Reshaping a minibinder against a Vulcanisaeta phosphoesterase

Our starting design is an 88-residue minibinder that lays its strands and loops against a largely helical patch of its target, a DHH family phosphoesterase from Vulcanisaeta.

Here is the target sequence, possibly just one domain of the protein: MVYQLEKLRELLRNTQRACVITHRHADLDAYACGVATRELINRLGHEAFLVVPEGPSYSVKSFISKLGINYQGLDSCGELSLVFLVDVSTYAQLNEFRNIIGNRPVVVIDHHEVRNIAPTVAFIDPDATSCSEIIAQIFRELGIEPSSEVATLLIGAFSAIVAG

And here is the starting binder: RYRARSRKNDDGTVDVVLYPGDSDDPDPDDPDAIRVTVPLRKGRRYRFPLPDGRSLVVTLFLLAGHYYLFIKLRRKGKVLAAFLVKVN

Predicted complex (target, then binder):
């Protein structure tokens, strides 16, 4: 992880903003990881925007409306954004948003083994049960405590995994 | 199949016990219970090999001012069960 964090810092130094993209119809794990990743990038001193292709799942929409946690449209990302893919391993998971990747550098945070997207930097942990587990470990390695809003989402994601 | 319990010790470690079954009042001396002790340290993942070829992977998180243990019971890379335990 130390090596991947060092490469991440190098990529962030060369970007104006970051675009965090989940899979289409993000479930709670993908959404929580996306929100946490946006916060991490902000805490590292960079602008970040969360894009959820076709919106999160209905159950996630219901949950997040109670918390006031938002996501943004793709036009928030800009032309030269560093791309973060969270809980995404294949282009099919992005649907028509796949074109945003192009030749941009891509950071992946994922626990799936099967993939057709080649990242510039990868936080891939097949031993993780969720992407929320991976991003929570990144916060710990950096010595950053998530905000209460992000912590609530991460706990929710972990609780959903435990329950089912 | 398992119920997780934790107890914080005076020395800054946490005892974790996985009791088999669904009982709310398990036998504290159950010989089939899985028992490990984890230090409370930043960014730590602990792996405990078990005598029966399984392993217990415990990851410590600091979330909303509380320590949480995310616990995975594994065999040959496959996760058999997961638990989330708040440390009081």
């Amino acid at each position: 992880m130390v090596y991947q964090l060092e490469k991440l810092r190098e990529l962030l130094r060369n970007t104006q903003r970051a675009c965090v993209i989940t899979h289409r119809h993000a479930d709670l794990d993908a959404y929580a990881c996306g929100v946490a990743t946006r916060e991490l990038i902000n805490r590292l001193g960079h602008e970040a925007f969360l894009v959820v292709p076709e919106g999160p799942s209905y159950s996630v929409k219901s949950f997040i409306s109670k918390l006031g946690i938002n996501y943004q449209g793709l036009d928030s990302c800009g032309e030269l954004s560093l791309v973060f893919l969270v809980d995404v391993s294949t282009y099919a998971q992005l649907n028509e948003f796949r074109n945003i990747i192009g030749n941009r550098p891509v950071v992946v945070i994922d626990h799936h083994e099967v993939r057709n997207i080649a990242p510039t930097v990868a936080f891939i942990d097949p031993d993780a049960t969720s992407c929320s587990e991976i991003i929570a470990q990144i916060f710990r390695e950096l010595g950053i405590e998530p905000s209460s809003e992000v912590a609530t989402l991460l706990i929710g994601a972990f609780s959903a995994i435990v329950a089912g | 199949r398992y119920r997780a319990r934790s107890r914080k010790n005076d020395d800054g470690t946490v005892d974790v016990v996985l009791y088999p079954g669904d009982s709310d009042d398990p036998d504290p001396d159950d010989p089939d219970a899985i028992r490990v002790t984890v230090p409370l340290r930043k960014g730590r993942r602990y792996r405990f090999p078990l005598p029966d070829g399984r392993s217990l992977v415990v990851t410590l998180f600091l979330l909303a001012g509380h320590y949480y243990l995310f616990i995975k019971l594994r065999r040959k890379g496959k996760v058999l069960a997961a638990f989330l335990v708040k440390v009081n």

Every structure here is a prediction, and every effect on binding is a computed judgment of the modelled interface, with nothing measured.

The binder's F61, L63, Y68 and L84 cover a hydrophobic stretch of the target that includes A136, A151, I155 and F158. Beside it, the binder's R45, K72 and R74 form salt bridges with an acidic cluster, the target's D125, D127 and E133. All replacements are in the binder, and each mutant is built on and compared with the best design so far, which I'll call the incumbent.

We begin with R74K, whose predicted affinity is essentially unaltered. On strand 6, the arginine lies against the target's D127 and forms a salt bridge with it, whereas the shorter lysine only grazes it. The binder's R47 picks up a bridge to the same aspartate, which may compensate. The starting design stays.

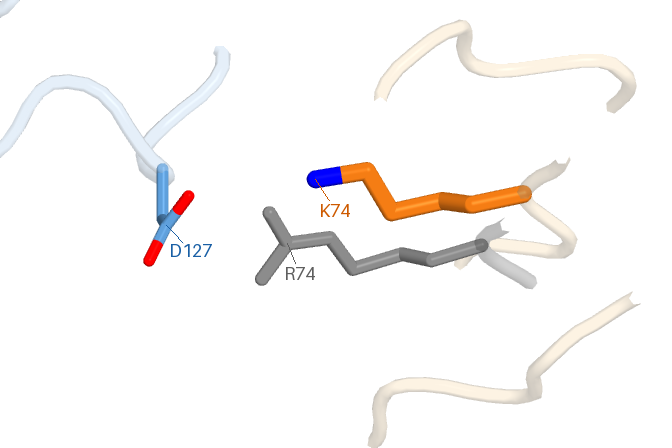
R74K beside the target's D127, with the old side chain in gray, the new one in orange and the target in blue. Each close-up shows one of several predicted models, with close polar atoms joined by dashes; the discussion ignores those that don't recur across predictions.

Next come Y68L, K72F, A82V and L84Q together. Honestly, this mutant looks like a big step backward in predicted binding. No reliable pose emerges, so we can only reason from the old contacts. K72F removes the charge that paired with the target's E133, L84Q puts a polar amide where leucine met its F158, and Y68L takes a ring away from its I155. Any of these could contribute, and we keep none of the four.

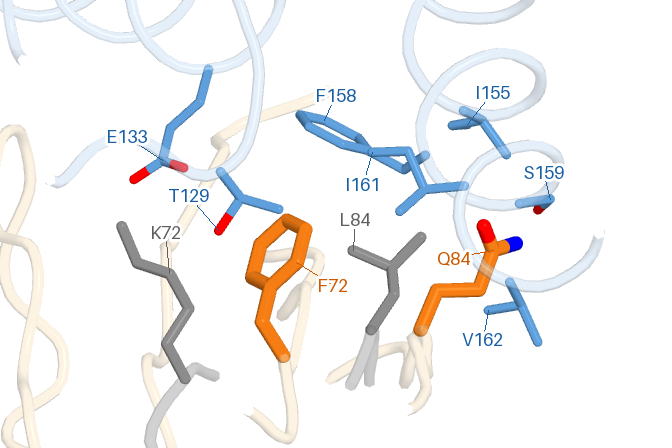
K72F and L84Q, with target residues including E133, I155 and F158.

The paired change R45S and F70I seems to do little to predicted binding. Serine in the loop gives up the salt bridges to the target's D125 and E133. On strand 6, isoleucine keeps the contact with E133 and adds the target's F158. Either losses and gains cancel, or those bridges are worth little. The incumbent stands.

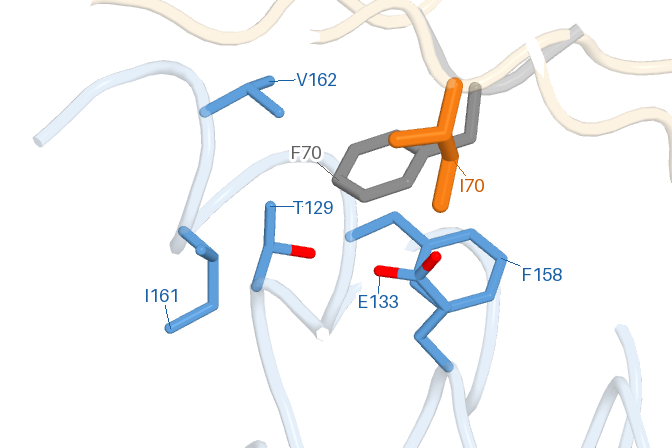
F70I, with target residues including E133 and F158.

For the K42A mutant, the predicted strength of binding grows. This loop position only brushes the target's R140, before and after. Removing a positive charge near an arginine may ease repulsion, but the contacts don't settle it: the binder's A82 gains the target's V162, while contacts with its Q137 and P146 are lost. K42A is carried forward.

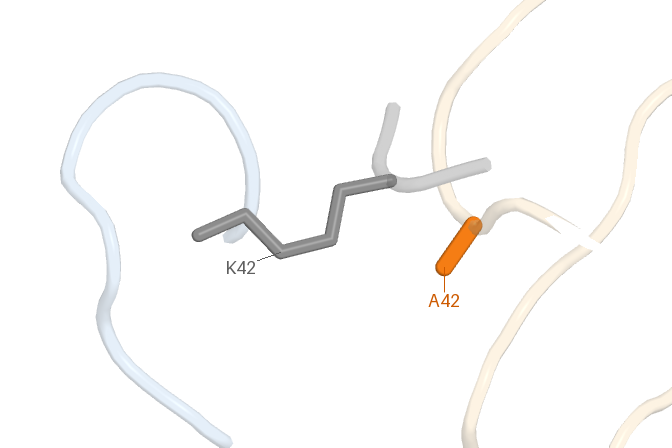
K42A, with the old binder laid onto the new pose and no target residue near enough to draw.

With F70L and L84F, affinity is estimated to be higher than the incumbent's. Leucine at 70 touches the target's E133 and F158, just as phenylalanine does in the incumbent. On strand 7, the new ring at 84 spreads from F158 alone to the target's I155 and V162 as well. That broader hydrophobic cover is the likelier explanation, though the replacements aren't tested separately. We keep both.

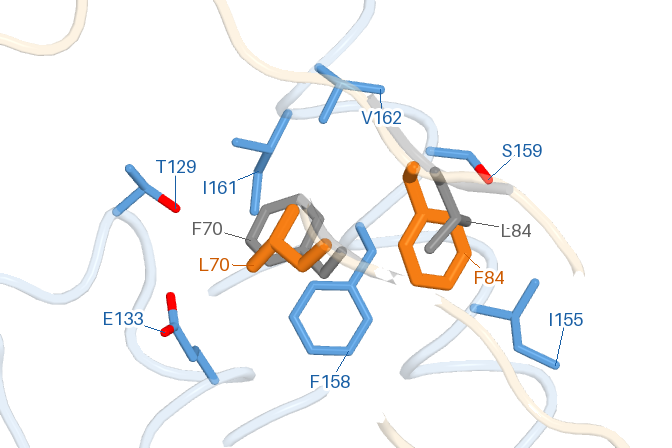
F70L and L84F, with target residues including E133, I155, F158 and V162.

Now take R41D, G43K, L60V and R74K, where predicted affinity is improved. On strand 5, leucine at 60 has no steady target contact, but with valine there the backbone hydrogen-bonds to the target's R140, as does the backbone of the binder's L40. D41 puts a negative charge loosely near that arginine, and K43 skims the target's Q137 through G143. K74 keeps the salt bridge to the target's D127 but loses a hydrogen bond to its backbone. A better seat for R140 is a plausible reading, and all four replacements go forward with the credit shared.

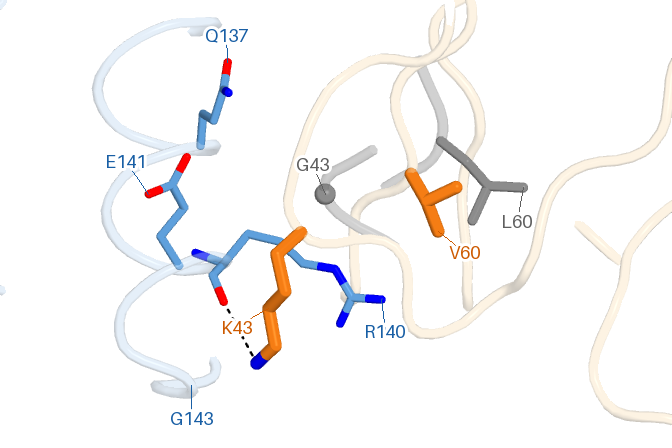
G43K and L60V, with the target's Q137, R140, E141 and G143.

Then we have A42S, F61A, L62A and Y67L, and frankly, the prediction looks like a major setback. On strand 5, the ring of F61 covers the target's A136, Q137 and F158, and L62 rests against its E145; the alanines hardly reach the surface. The backbone hydrogen bonds from binder positions 40, 42 and 60 to the target's R140 vanish too, while position 67 stays peripheral. Stripping the strand probably unseats the neighboring loop. The incumbent holds.

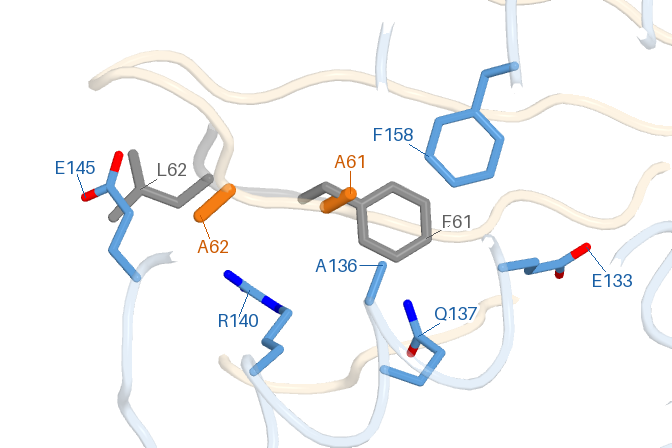
F61A and L62A, with target residues including A136, Q137, R140, E145 and F158.

Combining R45H with F61A seems to hurt predicted binding. Histidine trades the arginine's salt bridges to the target's D125, D127 and E133 for a hydrogen bond to its Q137. Alanine at 61 has no lasting contact where the ring used to be. Since we have already seen R45 replaced without an overall penalty, I suspect the missing ring, though this pair can't prove it. Neither is kept.

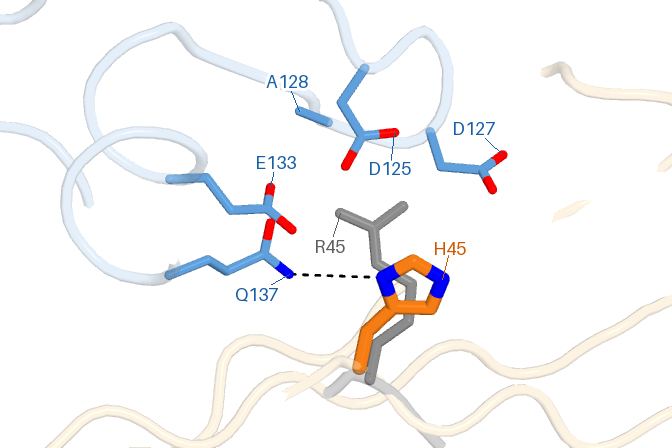
R45H, with target residues including D125, D127, E133 and Q137.

For R44E, the predicted strength of binding persists at about the same level. The loop arginine lies at the fringe of the target's Q137 and E141, and the glutamate just grazes Q137. Even a charge reversal apparently matters little where contact is this light. We stay with arginine.

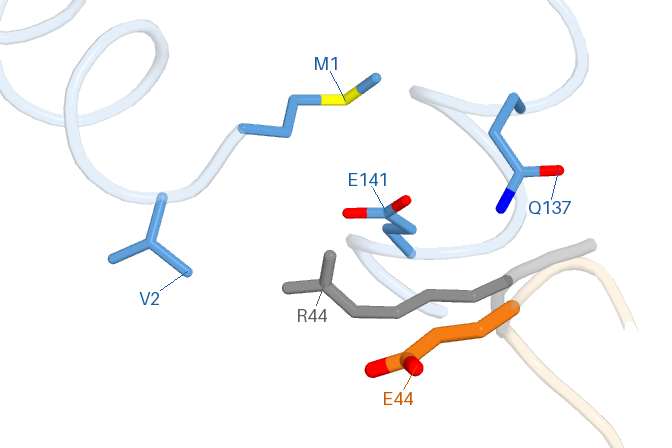
R44E, with target residues including Q137 and E141.

The mutant carrying D41E, R47W, V60F and Y67F has an estimated affinity far below the incumbent's. Tryptophan on strand 4 abandons the salt bridge from R47 to the target's D127. With phenylalanine at 60, the backbone bonds from binder positions 40 and 60 to the target's R140 are gone, while positions 41 and 67 remain marginal. Crowding at 60 and the lost charge are both candidates. The set is dropped.

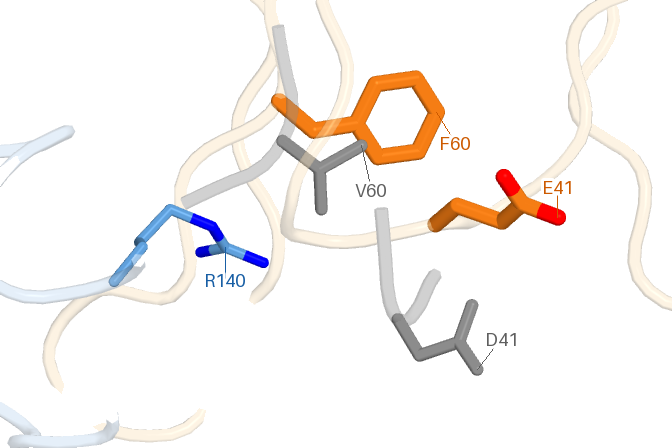
V60F and D41E, with the target's R140.

For V60I on its own, predicted affinity is compromised. Isoleucine is only one methylene larger, yet the backbone hydrogen bonds from binder positions 40, 42 and 60 to the target's R140 all disappear. Leucine, isoleucine and phenylalanine at 60 have now each lacked the bond that valine makes. I infer that a larger side chain disturbs how strand and loop present their backbone to the arginine. Valine stays.

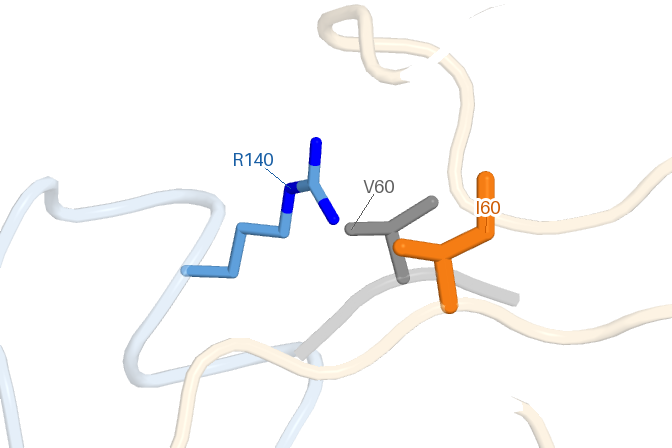
V60I, with the target's R140.

Now consider R45P. Honestly, this mutant looks like an improvement in predicted binding. The arginine's salt bridges to the target's D125, D127 and E133 are given up, and proline settles against its Q137 instead. Exposed salt bridges often yield little once the cost of shedding water is paid, and proline may stiffen the loop in a useful shape. Serine and histidine wouldn't offer that, although both came with other replacements. R45P joins the incumbent.

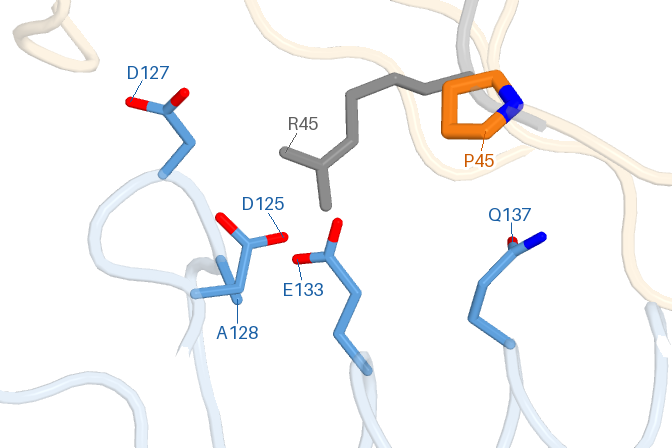
R45P, with target residues including D125, D127, E133 and Q137.

The V36A change seems to do nothing much to predicted binding. Neither side chain at this strand 3 position has a steady contact with the target, so there is little at the interface to gain or lose. The incumbent is unchanged.

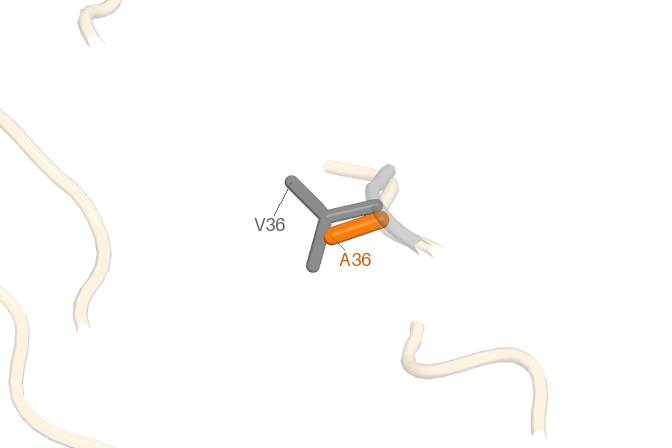
V36A, with no target residue near enough to draw.

With L63F, Y67F and Y68F, the modelled strength of binding holds roughly steady. Leucine at 63 already meets the target's P146, A151 and I155, and phenylalanine adds its A136, L154 and F158. Position 68 keeps the target's I155 without the hydroxyl, and 67 remains on the margin. Touching more residues need not mean better predicted binding, and leucine may already fill this spot adequately. These aren't carried forward.

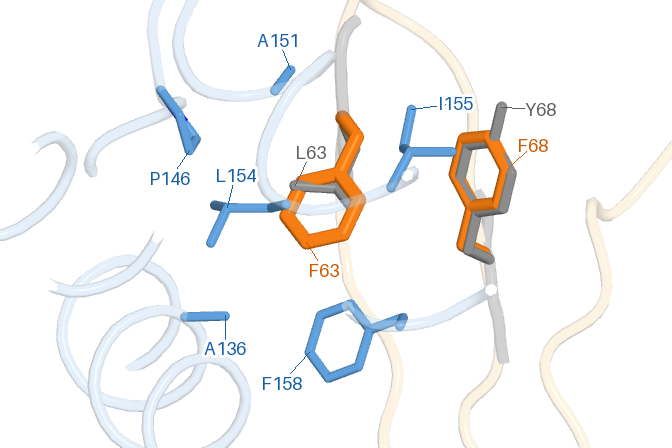
L63F and Y68F, with the target's A136, P146, A151, L154, I155 and F158.

The K76G mutant's affinity is estimated to be close to the incumbent's. This loop position makes no consistent target contact as lysine or glycine, which probably explains why losing the charge goes unnoticed. Lysine remains.

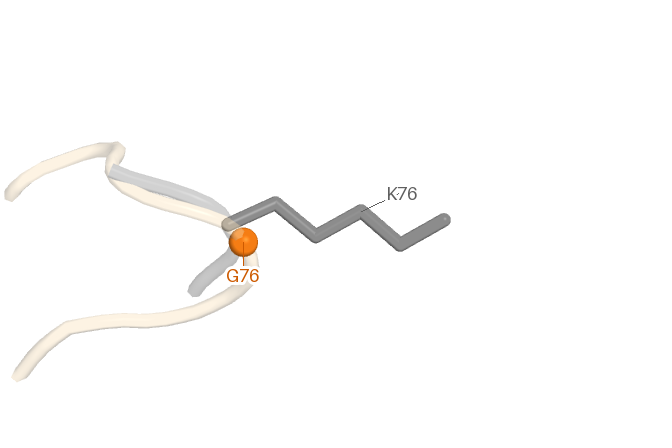
K76G, with no target residue close enough to show.

For V16A, T59S and A82P together, predicted affinity is improved. Position 16, on strand 2, stays out of contact, and 59 only brushes the target's Q137 either way. The visible difference is on strand 7, where alanine hardly reaches the target's T129 and V162 and proline nestles against both. That snugger fit may be the reason, but no mutant isolates it. We keep all three.

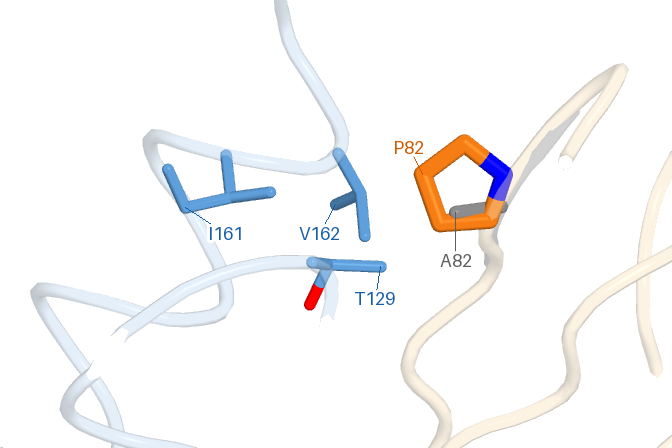
A82P, with the target's T129, I161 and V162.

Then there is L40M with D41G, and in the prediction it looks like a wash. Methionine keeps the backbone hydrogen bond to the target's R140, as you might expect of a bond that doesn't use the side chain. Glycine at 41 is as marginal as aspartate, suggesting that the negative charge there is dispensable. The incumbent stays.

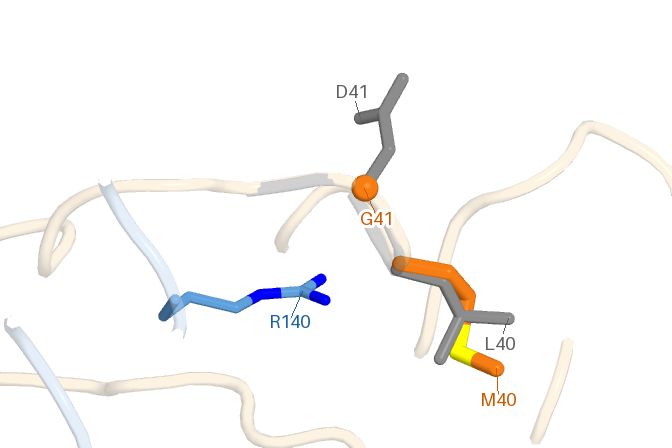
L40M and D41G, with the target's R140.

So the best design carries V16A, R41D, K42A, G43K, R45P, T59S, L60V, F70L, R74K, A82P and L84F. Its modelled interface is confident, and it is predicted to bind far better than the starting design.

Here is its sequence: RYRARSRKNDDGTVDAVLYPGDSDDPDPDDPDAIRVTVPLDAKRPYRFPLPDGRSLVVSVFLLAGHYYLLIKLKRKGKVLAPFFVKVN

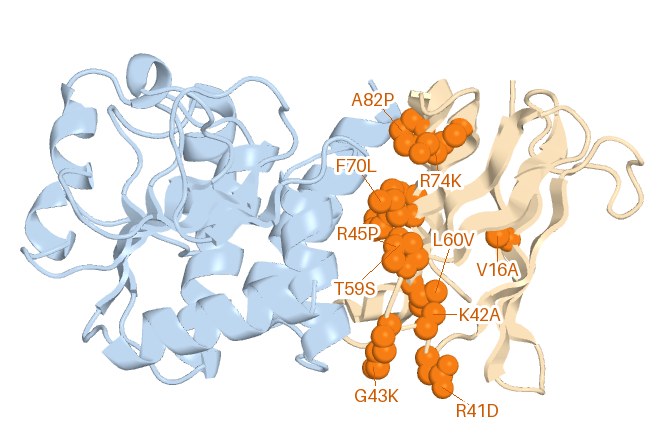
The whole final complex, with the target in pale blue, the binder in pale orange and side chains that differ from the start as orange spheres.

What, then, does this target want? The predictions favor hydrophobic cover over its helices: a ring at binder position 61 for the target's A136, Q137 and F158, and another at 84 for its I155, F158 and V162. Leucine suffices at 63 and 70, tyrosine or phenylalanine serves at 68, and proline fits at 82, though all this evidence comes from grouped replacements.

They also favor offering the target's R140 backbone hydrogen bonds from binder positions 40, 42 and 60, with valine at 60, alanine over lysine at 42, and proline at 45 against the target's Q137. At the acidic edge, the best design keeps lysines at 72 and 74 for the target's D127 and E133, while the salt bridges from 45 appear expendable.

Binder positions 36, 44 and 76 offer little in the replacements tried. What the predictions warn against is enlarging position 60 and, less certainly, cutting away the ring at 61, removing the positive charge at 47 or 72, or putting a polar side chain at 84.